# Shaping an antibody Fv against a recombinase domain

The target is a resolvase/invertase-type recombinase catalytic domain-containing protein.

Target sequence: MTDILGYARVSTQQQDLDSQRHRLTKAGAIRIFEDVISGKIFDRPGLEELIAYARPNDLLCVVRLDRLGRSLKELLETVEYLKECKIGLMSLEEKIDTSSAAGELVFHAYRQHSCEKVL

Starting Fv, numbered sequentially along each chain: VH: QVQLVQSGAEVKKPGASVKVSCKASGYEYDRAFMHWVRQAPGQGLEWMGTIGHFRQIANYAQKFQGRVSMTRDTSTSTVYMELSSLRYEDTAVYYCARNDPRLYKLPGVEPPVFFEYWGQGTLVTVSS VL: QSVLTQPASVSGSPGQSITISCTGTSSNVGRGDGVSWYQQHPGKAPKLMIYEVSNRLSGVSSRFSGSKSGNTASLTISGLQAEDEADYYCFSSVNKRSGVFGGGTKLTVL

Folding the sequences together gives this model.
């Protein structure tokens, strides 16, 4: 049985967090983990709680991939850790869902394209 | 059967350091925060800090900033707490503690810190 | 962080009800639902009784109940029994990764 676990993040306490909760719930998230990140803090205790809660084959769902990192490096490190934990990835705006081979291929292409832009 | 097993009692001199270990077992997926709590003889409980799993980021109570270091060895499911520049008032029983993330009842609510599982405690005695 | 305020001691006779208070601030007890209660018998590690203000841990007697109003949380023990004689601590989250204990309350069963 695969559960969808939502992750929401804002840099300030904004009404945007309510919008993310709504979208994640509509996407099927059974539980939503949250972070409010201000300044130069890289700690994501809400994300860490999601990972501690998850079982293999559960899906982490974000509204956008930039919720998982402020930089491409942070995003890729987070994604690799999720992969090690056998946690899949969904992104609503990028339309990524690594629960299927087709979705994994789409995400692989996203990674290659994003690396090219950073350079 | 979740268990937290700590290293044995230690006797140290003032100015030394002590490193206490806490090994977790009985978890299917052990990725939760590990916390440290101490209790001096005849005194109350005192939260010292926590360490995560993902990036092994530690957060310490202000009282211990600069003297405490928490590290994690994920390959052995073991967390370490090191307290340096020991003083007589650091004589205490030191506990590791954590919760089961699946006890959280309400989605979308900020998950609280609480301690469902406790180690047996490690007595650290600071004496000359 | 400040220590949460608990009475130093409370006493009651078998069968009575007692309440232990835990007073903090809007940044801890008053912030959210992050209050928990621990029972400690001499020489033993603390035992979680109540989490998230009012949730009993599985196996904890229904005689134990928790509540909160404003910056004060309360643990109520009904039908006091001799084995309830112990130290009781409240703890409140400050954020997802930190919190603070109360000073502790010694419960004596007369």
């Amino acid at each position: 049985m695969t559960d969808i676990l939502g992750y929401a993040r804002v840099s300030t306490q904004q009404q945007d967090l309510d919008s993310q909760r709504h979208r994640l719930t509509k996407a099927g998230a059974i539980r939503i983990f949250e972070d409010v990140i201000s300044g130069k803090i890289f700690d994501r205790p809400g994300l860490e709680e999601l990972i501690a809660y998850a079982r293999p084959n559960d899906l982490l769902c974000v509204v956008r991939l930039d919720r998982l990192g402020r930089s491409l490096k942070e995003l890729l490190e987070t994604v690799e850790y999720l992969k090690e934990c056998k946690i899949g990835l969904m992104s609503l705006e990028e339309k990524i869902d690594t629960s299927s081979a087709a979705g994994e291929l789409v995400f692989h292409a996203y990674r290659q394209h994003s690396c090219e832009k950073v350079l | 059967q979740v268990q937290l097993v700590q290293s044995g009692a230690e006797v140290k001199k003032p100015g030394a350091s002590v490193k206490v270990s806490c090994k977790a077992s009985g978890y299917e997926y052990d990725r939760a925060f590990m916390h440290w709590v101490r209790q001096a003889p005849g005194q109350g409980l005192e939260w010292m800090g926590t360490i995560g799993h993902f990036r092994q980021i530690a957060n310490y109570a202000q009282k211990f900033q600069g003297r405490v270091s928490m590290t994690r060895d994920t390959s052995t499911s073991t967390v370490y707490m090191e307290l340096s520049s020991l003083r007589y008032e650091d004589t205490a029983v030191y506990y590791c503690a954590r919760n089961d993330p699946r006890l959280y009842k309400l989605p979308g609510v900020e998950p609280p810190v609480f301690f469902e599982y406790w180690g047996q405690g490690t007595l650290v005695t600071v004496s000359s | 962080q400040s220590v949460l305020t608990q009475p130093a001691s409370v006493s009651g006779s078998p069968g009575q009800s007692i309440t232990i208070s835990c007073t903090g601030t809007s940044s801890n007890v008053g912030r959210g639902d992050g209050v928990s209660w621990y029972q400690q018998h001499p020489g033993k590690a603390p035992k979680l009784m109540i989490y998230e203000v009012s949730n009993r841990l599985s196996g904890v007697s229904s005689r134990f109940s928790g509540s909160k109003s404003g910056n004060t949380a309360s643990l109520t023990i009904s039908g006091l029994q001799a084995e309830d004689e112990a130290d009781y601590y409240c703890f409140s989250s400050v954020n997802k990764r930190s919190g603070v204990f109360g000073g502790g309350t010694k419960l004596t069963v007369l």

All structures here are computed, and designs are ranked by their predicted interfaces, not by measured affinity.

## Step 1

Heavy Y29→E + G52→N + P107→K ranked far worse than the starting design. In the parent, heavy Y29 rested against target P56, heavy G52 grazed target E48, and heavy P107 lay against target R31. The variant could not be placed reliably, so its contacts offered no explanation. A lysine beside the target's arginine may have been unfavorable, but it was not tested alone.

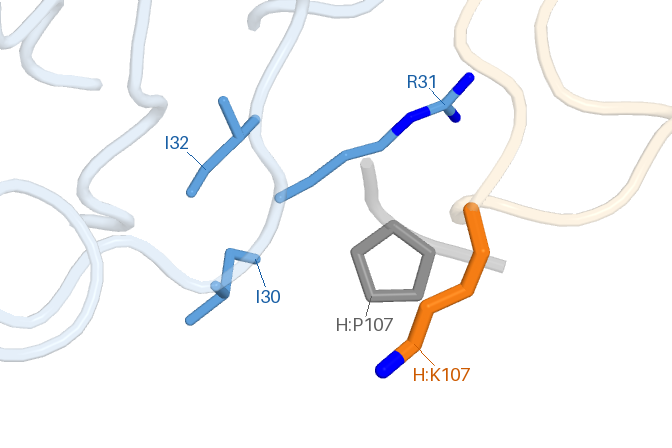
Heavy P107→K near target I30, R31 and I32, with the old side chain gray, the new one orange and target residues blue. Throughout, dashed lines are the polar contacts of just the one model drawn; only those that persist from model to model count as bonds in the text.

## Step 2

With heavy R31→I + Y104→H, the design ranked far worse. Heavy R31, in CDR-H1, had reached across target I51, A52 and C85, while the backbone of heavy Y104 hydrogen-bonded to target R31. Isoleucine may have been too short to replace the arginine, but with no dependable model of the complex, neither mutation could be singled out.

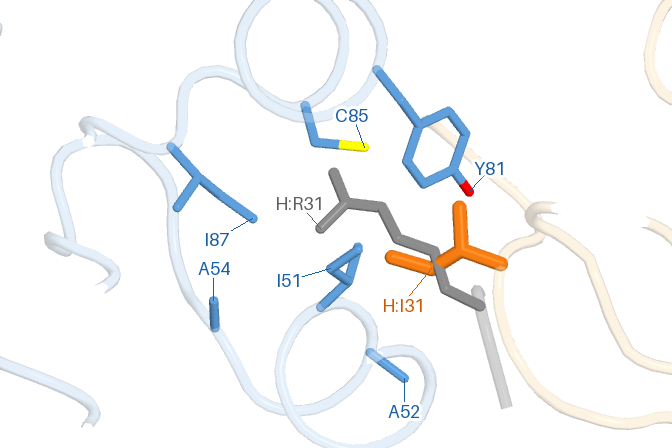
Heavy R31→I beside target I51, A52, Y81 and C85.

## Step 3

Heavy R55→Y + Y104→R + P107→L ranked better and became the parent. In CDR-H2, heavy 55 gave up a salt bridge with target E77. The tyrosine settled against target F42, R44, L47 and E48, with a backbone hydrogen bond to E48.

In CDR-H3, heavy R104 kept the backbone bond to target R31 and added a salt bridge with target E49, while heavy L107 stayed against target R31. Broader aromatic contact and a new charge pair plausibly contributed, though their shares were not separated.

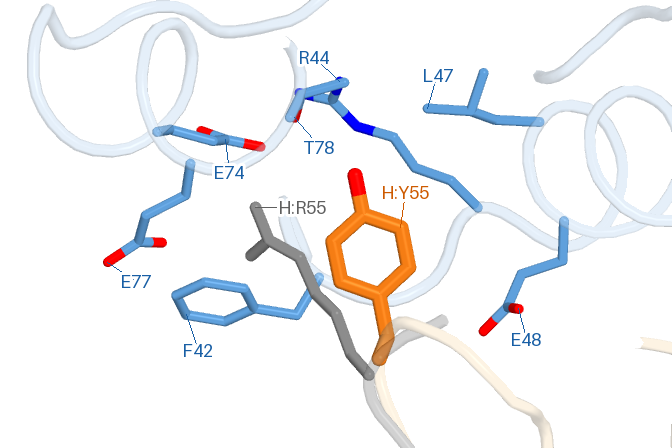
Heavy R55→Y among target F42, R44, L47, E48 and E77.

## Step 4

The pair heavy Q56→G + G108→I ranked far worse. The original residues had only brushed the target, heavy Q56 at E48 and heavy G108 at E34. Exchanging glycines can alter the shapes available to a loop, but the variant's placement was uncertain, and such marginal contacts did not explain the drop.

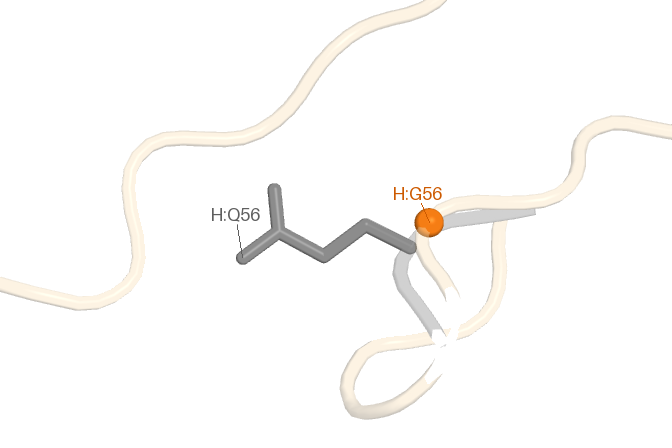
Heavy Q56→G, with no target residue near enough to be drawn.

## Step 5

Heavy Y29→H + F54→E also ranked far worse, and the parent stayed. Heavy Y29 had met target P56. Heavy F54 had leaned on target T78 and Y81, its backbone bonded to target E48. No reliable complex emerged. Replacing a nonpolar ring with a carboxylate near target E48 and E77 could have caused repulsion, although the change at heavy 29 may also have mattered.

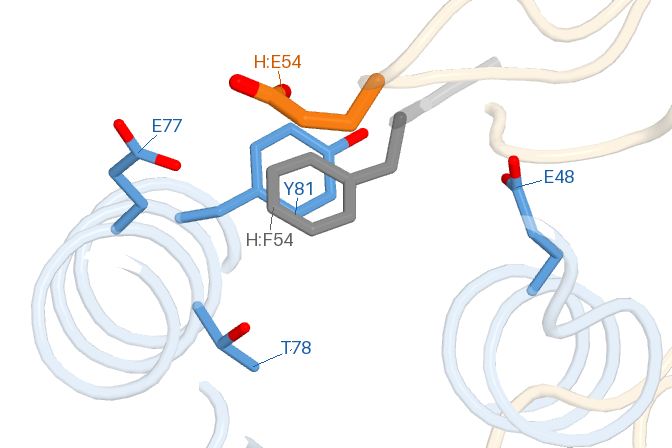
Heavy F54→E, laid onto the parent's pose, near target E48, E77, T78 and Y81.

## Step 6

Combining heavy F33→P + heavy V113→F + light K96→G gave a design that ranked far worse. Heavy F33 had covered target P45, E48 and E49, light K96 had also touched P45, and heavy V113 had no consistent contact. The variant had no trustworthy position on the target, leaving the cause unresolved.

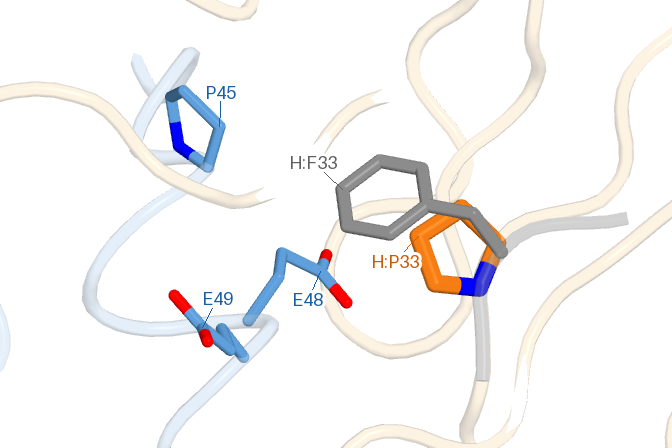
Heavy F33→P facing target P45, E48 and E49.

## Step 7

Heavy G108→I + P112→T ranked better, and both mutations were carried forward. Where glycine had skimmed target E34, heavy I108 fitted against target R21 and I32. Neighboring heavy L107 gained contact with target T25 and I30 and formed a main-chain hydrogen bond with I32, on a target strand.

Heavy 112 made no lasting contact before or after, but removing its proline may have let the loop adjust. Since G108→I had also appeared in step 4, its value apparently depended on the accompanying mutation.

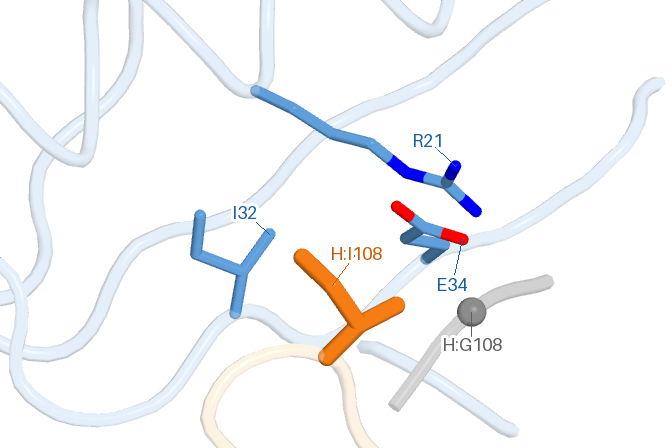
Heavy G108→I near target R21, I32 and E34, with the old binder laid onto the new pose.

## Step 8

The variant carrying heavy G52→T + L107→V ranked worse. Heavy T52 gained a hydrogen bond and closer contact with target E48. Heavy V107 kept the main-chain bond to target I32 but lost leucine's side-chain contacts with target T25, I30, R31 and I32. The new polar contact may not have made up for the shorter side chain, or threonine may have carried its own cost.

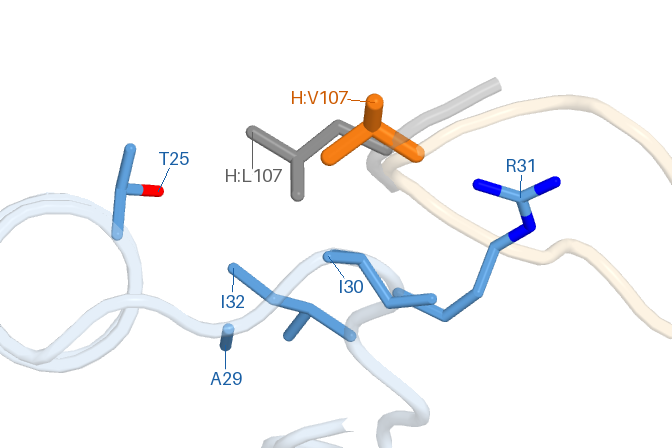
Heavy L107→V beside target T25, I30, R31 and I32.

## Step 9

Heavy Q56→G + heavy V113→F + light K96→G ranked better and replaced the parent. Neither new heavy residue held a contact with the target. Light 96 lost a hydrogen bond to the backbone of target E34, a salt bridge with target D35 and most of its contact with target P45.

The gains lay elsewhere. The backbone of heavy A58 bonded to target K40, heavy P111 met target E34, and light R97 bonded to the backbone of target V36. Meanwhile, hydrogen bonds from heavy H53 to target Y81 and from heavy Y55 to target E48 disappeared. The loops may have settled more favorably overall. Each mutation had featured in a far worse variant in step 4 or 6, so context evidently mattered.

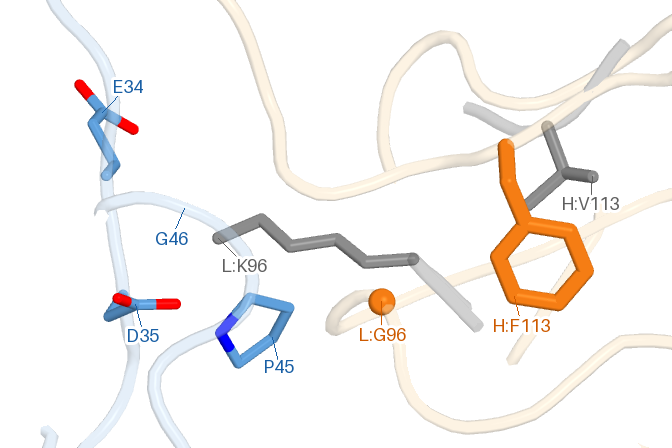
Light K96→G + heavy V113→F, shown with target E34, D35, P45 and G46.

## Step 10

Heavy I57→K + L107→P + V109→G ranked worse. Heavy I57 had touched target K40, F42 and D43, whereas lysine retained only D43. Heavy P107 preserved the main-chain bond to target I32 but shed leucine's contacts with target I30, R31 and I32. Heavy G109 lost valine's contacts with target R31 and F33, along with its own main-chain bond to I32. Thinner nonpolar contact in both CDR-H2 and CDR-H3 was a likely cause.

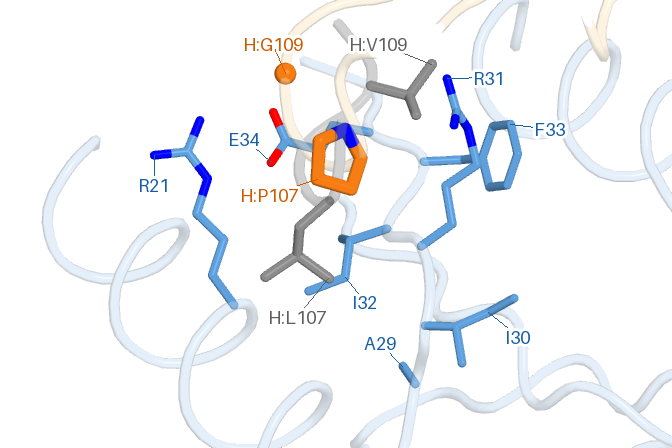
Heavy L107→P + V109→G along target I30, R31, I32 and F33.

## Step 11

Introducing heavy Y55→F + heavy P101→N + light N95→S left the design ranking far worse. The ring at heavy 55 shifted from target F42 to R44 and E48. Heavy P101 had sat against target A52 and Y53; asparagine kept Y53 and bonded to the backbone of target E49. Light 95 lost faint contacts with target V36 and P45.

The bonds to target K40 and V36 gained in step 9 also vanished. This suggested a wider rearrangement, but the contacts did not fully explain so large a fall.

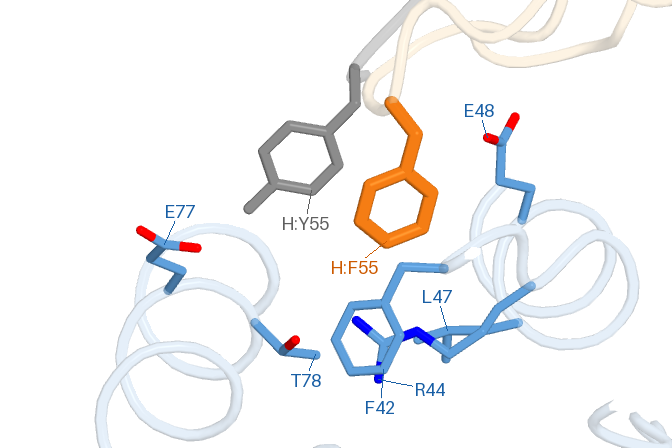
Heavy Y55→F among target F42, R44, L47 and E48.

## Step 12

Heavy Y55→R + R104→S ranked worse than the parent. Heavy R55 formed a salt bridge with target E74 but left target F42. Heavy S104 lost the salt bridge with target E49, the contact with target Y53 and the backbone bond to target R31. Heavy L107 also drew away from target I30 and R31. Together with step 3, this supported tyrosine at heavy 55 and arginine at heavy 104 as a pair.

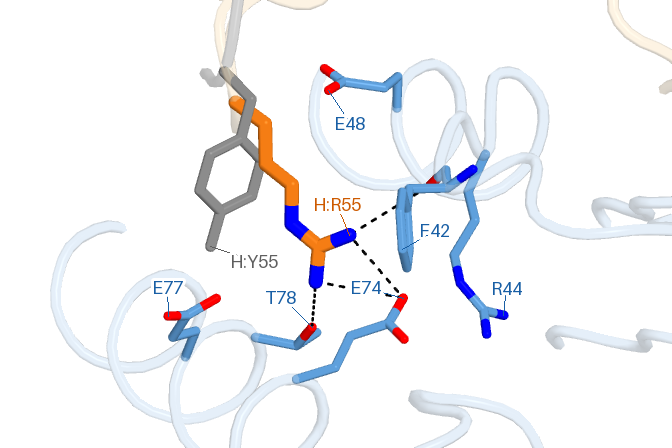
Heavy Y55→R near target F42, R44, E74 and E77.

## Step 13

With heavy F33→P + E116→Q, the ranking was essentially unchanged, and the parent was kept. Proline gave up the ring's contact with target P45 and only grazed target E48. Heavy 116 had no persistent contact in either form. Heavy F54 gained contacts with target E48 and C85 and a backbone bond to target Y81, which may have offset the loss.

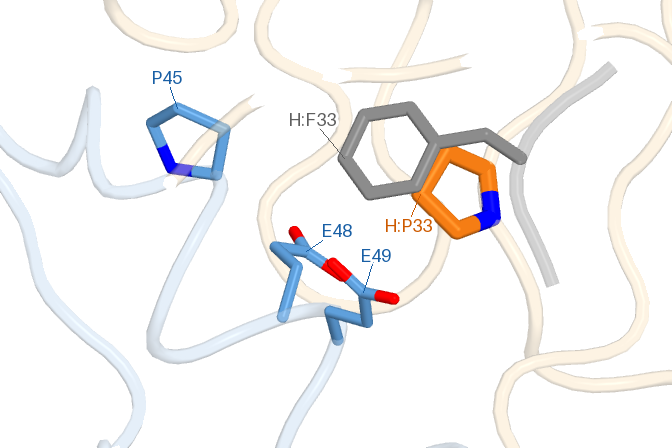
Heavy F33→P near target P45, E48 and E49.

## Step 14

Heavy F33→P + light R31→K ranked level with the parent and was not adopted. Heavy P33 made no regular contact, and light 31 lost its slight touch on target V36. Heavy R31 left target I51, while heavy F54 made the same gains as in step 13. The ring at heavy 33 thus appeared dispensable in this parent, even though proline there had been part of the far worse variant in step 6.

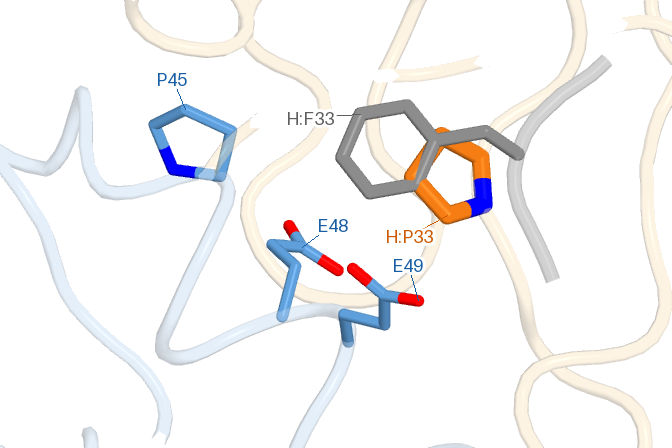
Heavy F33→P opposite target P45, E48 and E49.

## The resulting design and the target's preferences

The best design came from step 9. It ranked far better than the start and had a confidently predicted interface. It carried heavy R55→Y + Q56→G + Y104→R + P107→L + G108→I + P112→T + V113→F, with light K96→G.

Final sequence: VH: QVQLVQSGAEVKKPGASVKVSCKASGYEYDRAFMHWVRQAPGQGLEWMGTIGHFYGIANYAQKFQGRVSMTRDTSTSTVYMELSSLRYEDTAVYYCARNDPRLRKLLIVEPTFFFEYWGQGTLVTVSS VL: QSVLTQPASVSGSPGQSITISCTGTSSNVGRGDGVSWYQQHPGKAPKLMIYEVSNRLSGVSSRFSGSKSGNTASLTISGLQAEDEADYYCFSSVNGRSGVFGGGTKLTVL

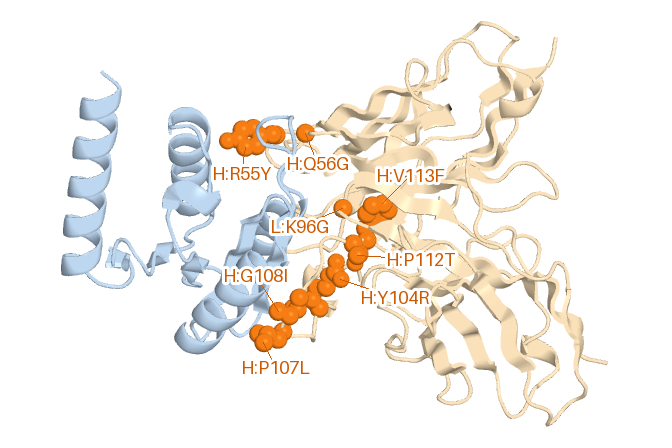
The final complex, with the target pale blue, the binder pale orange and side chains that differ from the start as orange spheres.

The predictions favored a CDR-H3 laid along target residues 30–33. Main-chain bonds joined heavy 107 and 109 to target I32, with nonpolar leucine, isoleucine and valine at heavy 107–109 covering the strand and nearby target R21. Arginine suited heavy 104, opposite target E49, and heavy P101 rested against target A52 and Y53.

In CDR-H2, the models favored phenylalanine at heavy 54 against target Y81, with tyrosine at 55 and isoleucine at 57 around target F42. Heavy R31 spanned target I51, A52 and C85, and light R97 paired with target D43. Heavy F33 and light K96 could be given up in the right background.

The predictions argued against smaller side chains at heavy 104, 107 and 109, an acid at heavy 54, and trading nonpolar contact for an isolated hydrogen bond or salt bridge. These preferences were inferred from combined mutations, and the same substitution could fare very differently with different partners.